The starting design was a 63-residue minibinder that laid two helices against a mostly helical face of its target, a bacterial DUSAM domain-containing protein.

Target sequence: MNEQHDWDKVREWEKRLDQDQVLAPDVTDLIRRVARDVAIPEEEAQRAVGTPIAATMLLREMSRRIREGSRRLMRAISEANRRKEAGDAAGARKILEEVLAAEIVPLYRQHVEAELSYLE

Starting binder sequence: SKEELKRQVRLEYRRKAMALNAELEKVDKAGTEDAPDKEDAIASKLKQASDEYDKLIAEVEAL

This is the structural model for those sequences.
């Protein structure tokens, strides 16, 4: 059975851009849940679901945070591993600490924290 | 102890997350037209792993 995850649903909505349906209750509930996932304040999400244009813009912002965050995390983890394989554990730690200092999305912070804990 | 259990949960999460990062790197290097869709699907799997990690940590804290 194809039960989609919330982040898969946001991706599908961005592709279709069906503004007539973006304020349907199931879509506005999805927006509120994913907003929490990507560190968008609840009050901002509540305002956005009040109009089709704002809801669409928030869906795009949430997709942007997911995609850009995933790429940023992938590059950082890959470079830290390259440094560690070259014997530069201190450089690897510095890369991960710099990402953590700027990252706001809980999932991406959690991944970096796990990798930092592993390096200790 | 609770701390040992949490450490084991964190190590398992890290293993899953590193495997997903390796997949993401392969998708990025291949550079196919559908790379953004594949990257987003991998991000969804990482979120699911993170949710399971959070659930397990909460269960350990409740012991």
């Amino acid at each position: 059975m194809n039960e989609q995850h919330d982040w898969d649903k946001v991706r599908e909505w961005e592709k279709r851009l069906d503004q007539d349906q973006v304020l349907a209750p199931d879509v506005t509930d999805l927006i509120r849940r994913v907003a929490r996932d990507v560190a968008i304040p609840e009050e901002e999400a509540q305002r956005a679901v009040g109009t089709p244009i704002a809801a669409t813009m928030l869906l795009r912002e949430m997709s942007r945070r997911i995609r850009e965050g995933s790429r940023r995390l992938m590059r950082a983890i890959s470079e830290a591993n390259r440094r560690k394989e070259a014997g530069d554990a201190a450089g690897a730690r510095k890369i991960l600490e710099e990402v953590l200092a700027a990252e706001i999305v809980p999932l991406y912070r959690q991944h970096v924290e796990a990798e930092l804990s592993y390096l200790e | 102890s609770k701390e040992e259990l949490k450490r084991q949960v964190r190590l398992e999460y890290r293993r899953k997350a590193m495997a997903l990062n390796a997949e993401l790197e392969k998708v990025d290097k291949a550079g196919t037209e559908d790379a953004p869709d594949k990257e987003d699907a991998i991000a969804s799997k990482l979120k699911q792993a993170s949710d399971e990690y959070d659930k397990l940590i909460a269960e350990v804290e409740a012991l």

On the binder's first helix, Y13 and A17 rested against target H111, R14 formed a salt bridge with target E115, and M18, N21 and L24 covered the hydrophobic patch around target M74 and I77. On the second helix, binder A43 and K47 lay against target W7, while acidic side chains paired with target K15, R67 and R71.

All structures and outcomes described here were computed, and none was verified by measurement. Each trial mutated the baseline, meaning the best binder so far.

## Trial 1: Position 25

With E to M at position 25, predicted engagement with the target remained steady. The glutamate had touched target M74 and hydrogen-bonded to target S78, whereas the methionine simply leaned on S78. The hydrogen bond was apparently dispensable.

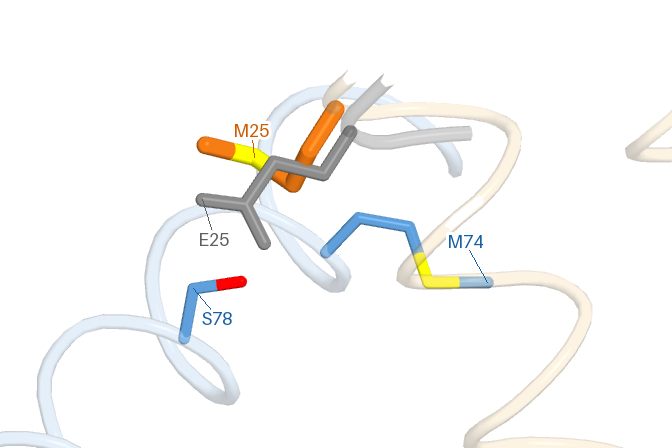
E to M at position 25, with the old side chain in gray, the new one in orange, and target M74 and S78 in blue. Here and below, any dashes link polar atoms that lie close in one sampled model; some don't hold up in repeat predictions, and the text doesn't count them.

## Trial 2: Positions 14 and 21

Changing R to K at position 14 and N to H at position 21 left a far weaker predicted binder. Binder R14 had paired with target E115, and N21 had sat against target M74 and I77. The variant could not be placed reliably, so neither the shorter cation nor the bulkier ring could be singled out.

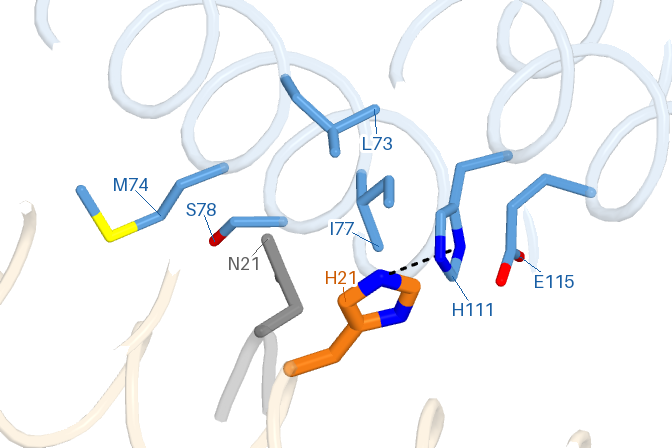
N to H at position 21, near target M74, I77 and H111.

## Trial 3: Positions 17, 37 and 48

Against the baseline, A to K at position 17, D to Q at position 37 and Q to L at position 48 were together predicted to be far weaker. The original residues had met target H111, K15 and H5, respectively, and no dependable new arrangement emerged. Crowding by the lysine and loss of the salt bridge to K15 were both plausible causes.

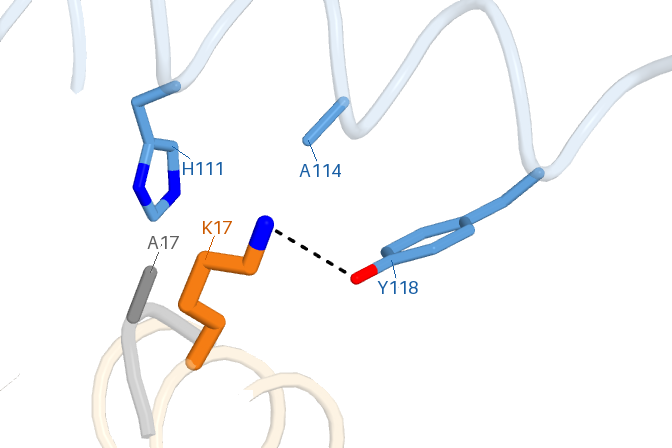
A to K at position 17, near target H111, A114 and Y118.

## Trial 4: Position 18

The variant with M to R at position 18 showed essentially unchanged predicted binding. Packing against target I77 gave way to a salt bridge with target E115, perhaps an even exchange. The baseline kept its methionine.

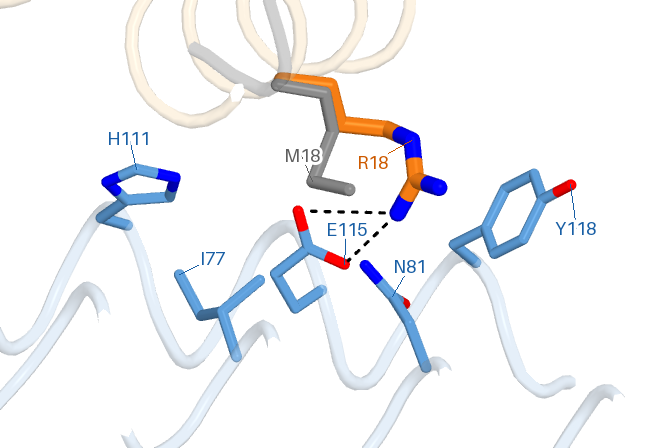
M to R at position 18, near target I77 and E115.

## Trial 5: Position 17

After A to S at position 17, modelled engagement held steady. Serine rested on target H111 as alanine had, suggesting room for a small hydroxyl group but no benefit from it.

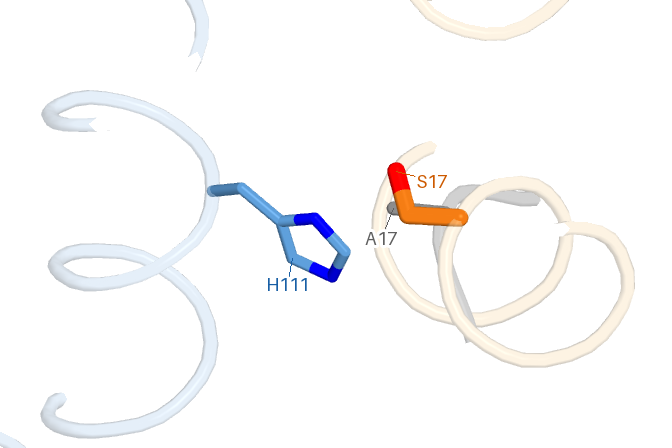
A to S at position 17, beside target H111.

## Trial 6: Positions 51 and 54

Swapping D to E at position 51 and D to N at position 54 gave a stronger predicted binder. Binder D51 had scarcely reached target H5, but glutamate, one methylene longer, packed against it and took over a hydrogen bond from binder S44. Position 54 kept its hydrogen bond to target Q110. The added reach offered an explanation, although removing the charge at position 54 might also have helped. Both mutations entered the baseline.

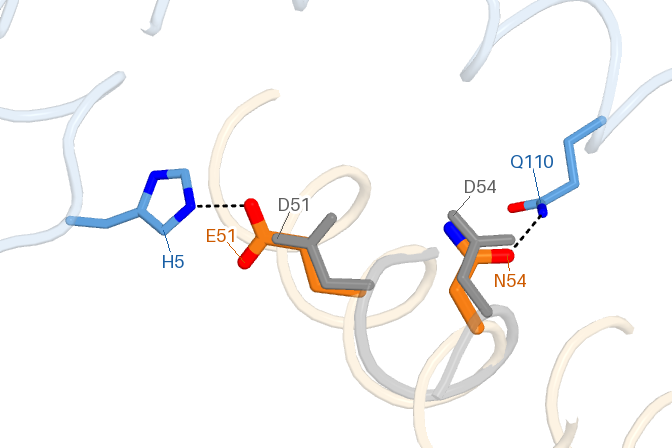
D to E at position 51 and D to N at position 54, with target H5 and Q110.

## Trial 7: Positions 13 and 43

With Y to N at position 13 and A to Y at position 43, predicted engagement faded sharply. Binder Y13 had covered target Q110, H111 and A114, while A43 had fitted against target W7. No trustworthy complex resulted. Removing a ring from one site, or forcing one into the other, could have spoiled the fit.

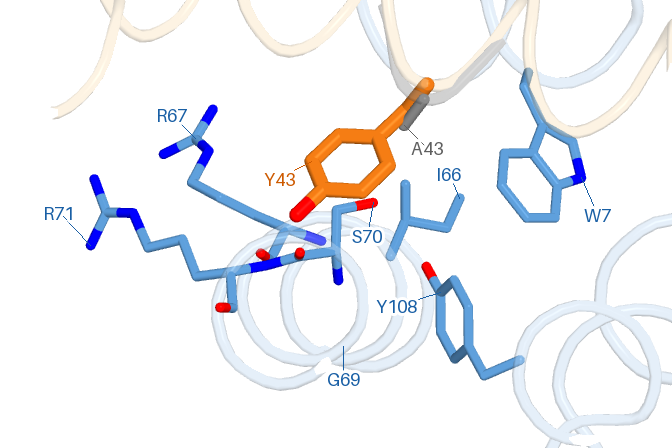
A to Y at position 43, overlaid on the baseline's pose near target W7, I66 and S70.

## Trial 8: Positions 13, 14 and 54

Compared with the baseline, Y to E at position 13, R to A at position 14 and N to Y at position 54 were computed to be far weaker. They removed the ring lying on target H111, the charge paired with target E115 and the amide bonded to target Q110. The variant's placement was too uncertain to show which loss mattered most.

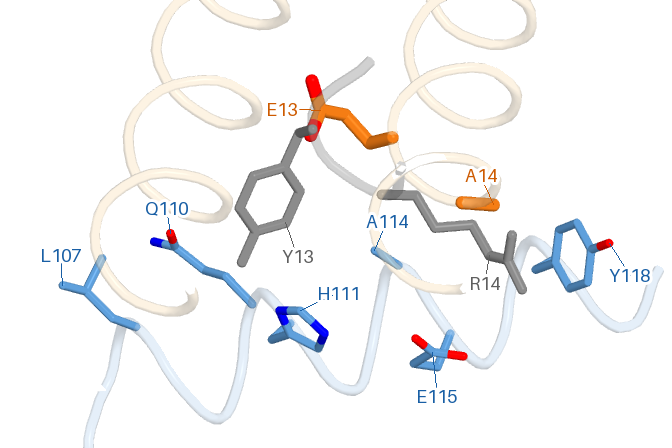
Y to E at position 13 and R to A at position 14, near target Q110, H111, E115 and Y118.

## Trial 9: Position 48

The variant with Q to T at position 48 showed reduced predicted binding. Glutamine had lain against target H5, which the shorter, branched threonine only grazed. A salt bridge appeared between binder D28 and target R71, but apparently did not make up for the lost packing.

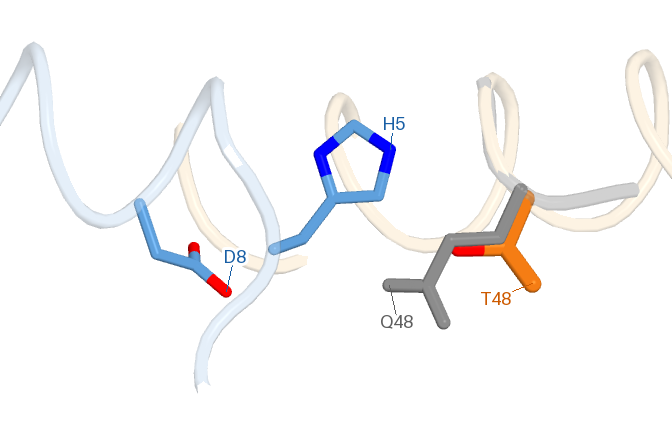
Q to T at position 48, near target H5 and D8.

## Trial 10: Positions 21 and 41

Changing N to G at position 21 and A to I at position 41 left a weaker predicted binder. The isoleucine gained packing on target R11, but glycine gave up most of the contact with target M74 and I77. The binder also shifted, drawing its Y13 away from target Q110 and A114. Glycine's missing side chain and poor helix propensity were possible causes, though it was not tested alone.

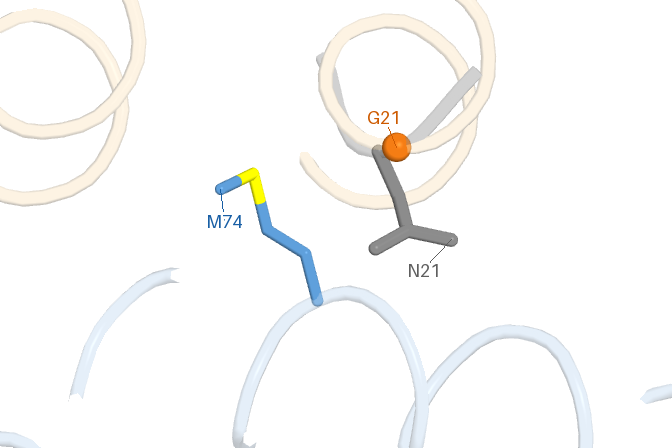
N to G at position 21 beside target M74, with the baseline overlaid on the variant's pose.

## Trial 11: Positions 10, 14 and 44

Against the baseline, R to E at position 10, R to P at position 14 and S to G at position 44 were predicted to be far weaker. In a shifted complex, binder E10 met target Y118, but the salt bridge from position 14 to target E115 and the hydrogen bond from position 44 to target D8 were gone. Proline and glycine may also have destabilized their helices.

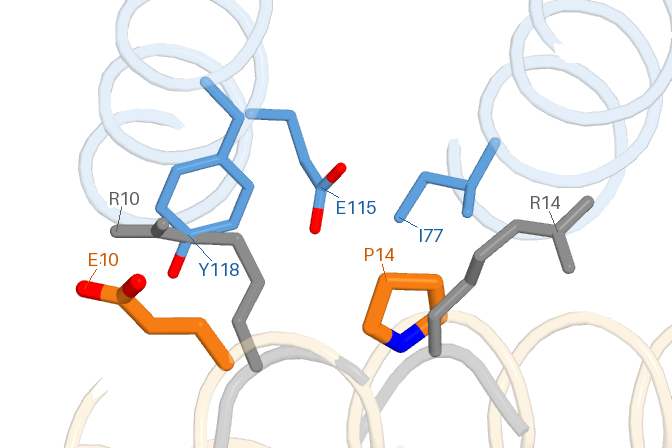
R to P at position 14 and R to E at position 10 near target I77, E115 and Y118, with the baseline overlaid on the variant's pose.

## Trial 12: Position 43

The variant with A to V at position 43 showed about the same predicted binding. Valine kept the contact with target W7 and reached target S70, which binder L24 in turn released. The extra bulk seemed to redistribute packing without improving it, and alanine stayed.

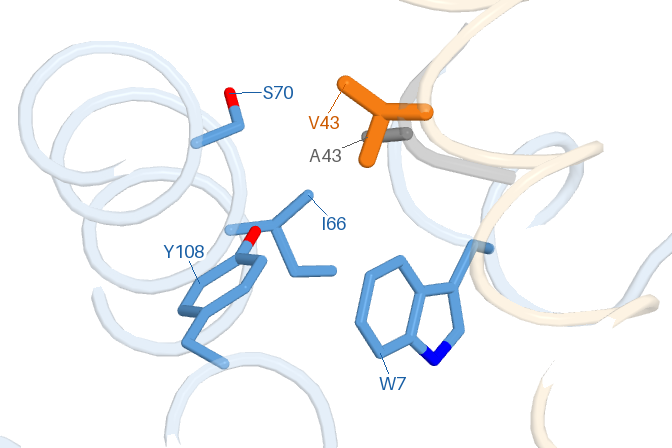
A to V at position 43, near target W7 and S70.

## Trial 13: Position 21

With N to L at position 21, predicted engagement intensified greatly. Asparagine had held a polar amide against target M74 and I77. Leucine kept those contacts and extended to target L73 and H111. Similar in size but nonpolar, it probably covered this hydrophobic patch without the cost of stripping water from an amide, and it also suits a helix better. The mutation joined the baseline.

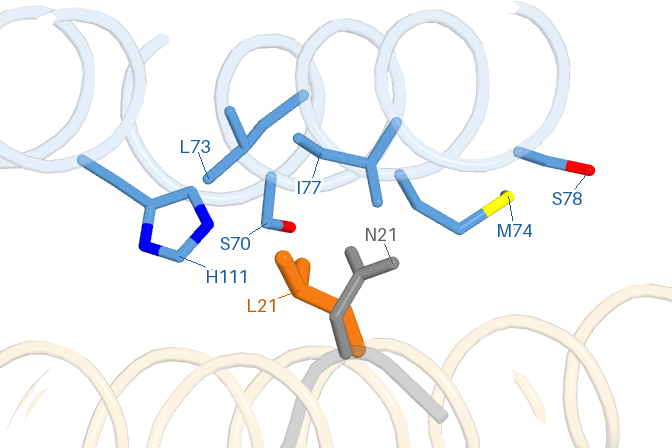
N to L at position 21, among target L73, M74, I77 and H111.

## Trial 14: Position 43

Swapping A to I at position 43 left a weaker predicted binder. Like valine, isoleucine touched target S70 as well as W7, so the contacts alone did not explain the decline. The site may have had room for valine and little more, although the two were tried on different baselines.

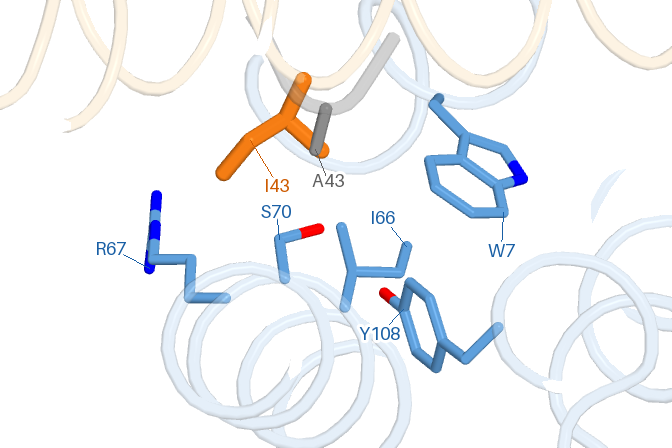
A to I at position 43, near target W7, I66 and S70.

## Trial 15: Positions 36 and 51

Relative to the baseline, P to D at position 36 with E to N at position 51 was computed to be equivalent. The aspartate formed salt bridges with target R67 and R71 where proline had made little contact, while the shorter asparagine lost the hydrogen bond to target H5. A gain may have cancelled a loss, and neither mutation was kept.

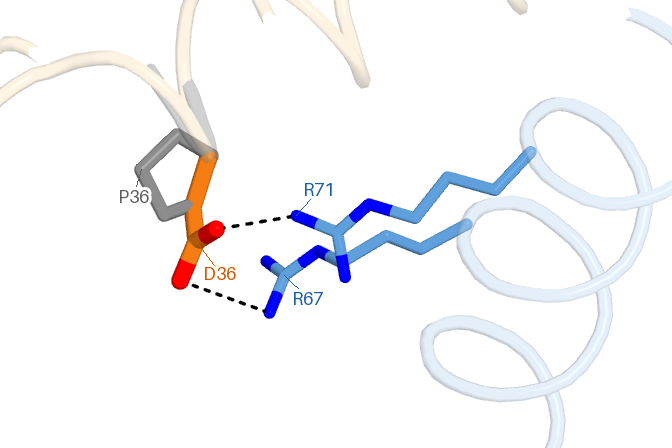
P to D at position 36, near target R67 and R71.

## Trial 16: Positions 28, 40 and 53

The variant with D to A at position 28, D to G at position 40 and Y to K at position 53 showed improved predicted binding. Binder D40 had paired with target R67 but also sat close to the like charge of target E14. Glycine removed both interactions and made a backbone hydrogen bond to target R11. Positions 28 and 53 largely let go of target M74 and Q110, respectively, while binder Y13 gained a hydrogen bond to target H111. Relief of repulsion may have contributed, but no mutation was isolated. All three entered the baseline.

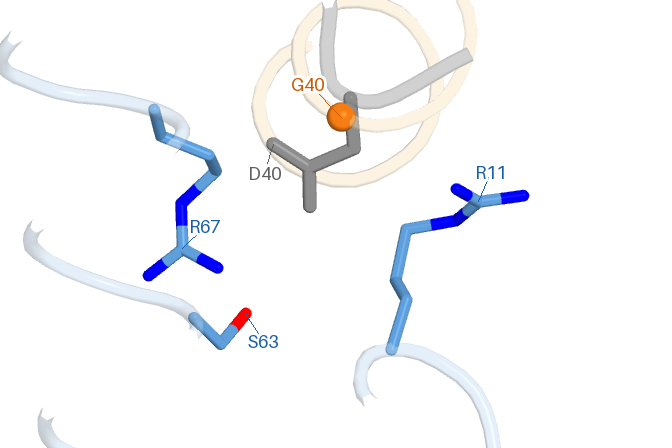
D to G at position 40, near target R11, S63 and R67.

## Trial 17: Positions 11 and 28

With L to K at position 11 and A to D at position 28, predicted engagement remained steady. The leucine had only brushed target Y118, and lysine found no lasting partner. The restored aspartate touched target M74 and paired with target R75. Both positions appeared tolerant, and the baseline stood.

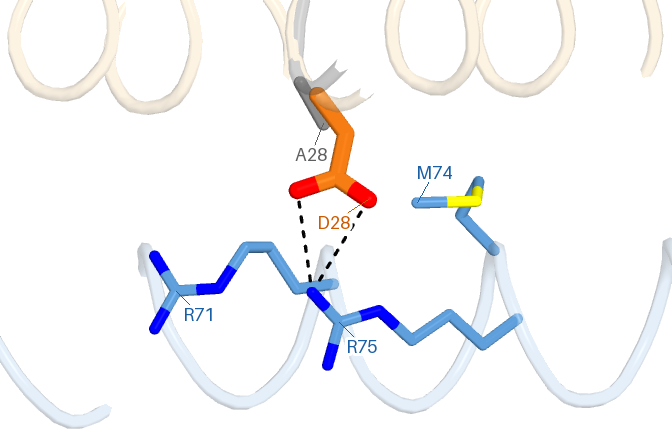
A to D at position 28, near target R71, M74 and R75.

## Trial 18: Position 47

Changing K to R at position 47 left an equally good predicted binder. Arginine reproduced lysine's packing on target H5, W7 and L107 and its salt bridge to target D37. Either long, positive side chain seemed to serve, and lysine was retained.

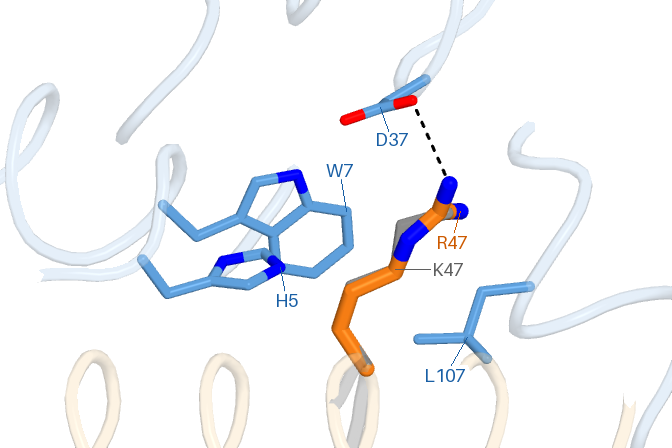
K to R at position 47, among target H5, W7, D37 and L107.

## The resulting design

The best design came from trial 16 and was predicted to bind far better than the start, with a confidently modelled interface. It carried L21, A28, G40, E51, K53 and N54 in place of the starting residues.

Final binder sequence: SKEELKRQVRLEYRRKAMALLAELEKVAKAGTEDAPDKEGAIASKLKQASEEKNKLIAEVEAL

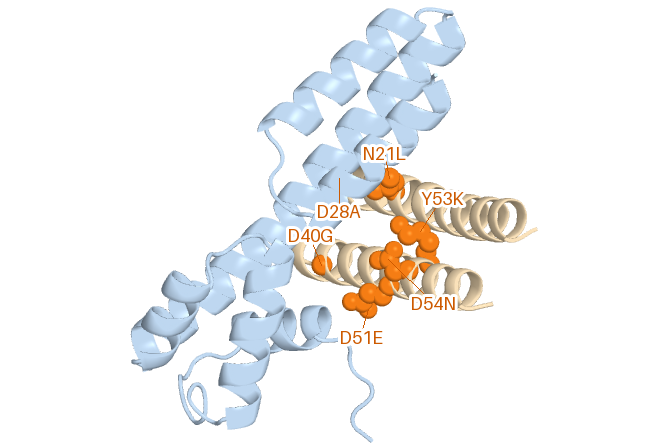
The final complex, with the target in pale blue, the binder in pale orange and the side chains that differ from the start as orange spheres.

## What the target favored

The predictions most clearly favored leucine at binder position 21, facing the hydrophobic patch of target L73, M74 and I77. Near target H5 they favored polar side chains long enough to reach it: glutamine at position 48 and, less certainly, glutamate at position 51. Beside target W7, position 43 suited alanine or valine, and position 47 accepted lysine or arginine to pair with target D37. Binder Y13 and R14 appeared worth keeping as an aromatic partner for target H111 and a positive partner for target E115. Every variant that altered them fared far worse in prediction, though always with other mutations present.

The predictions argued against side chains larger than valine at position 43 and against a short one at position 48. More tentatively, they disfavored proline at position 14, glycine or histidine at position 21, and an acid at position 40 near target E14. New salt bridges from positions 18, 28 and 36 came with no net predicted gain, so matching size and polarity to the target's surface appeared more useful than adding charge pairs.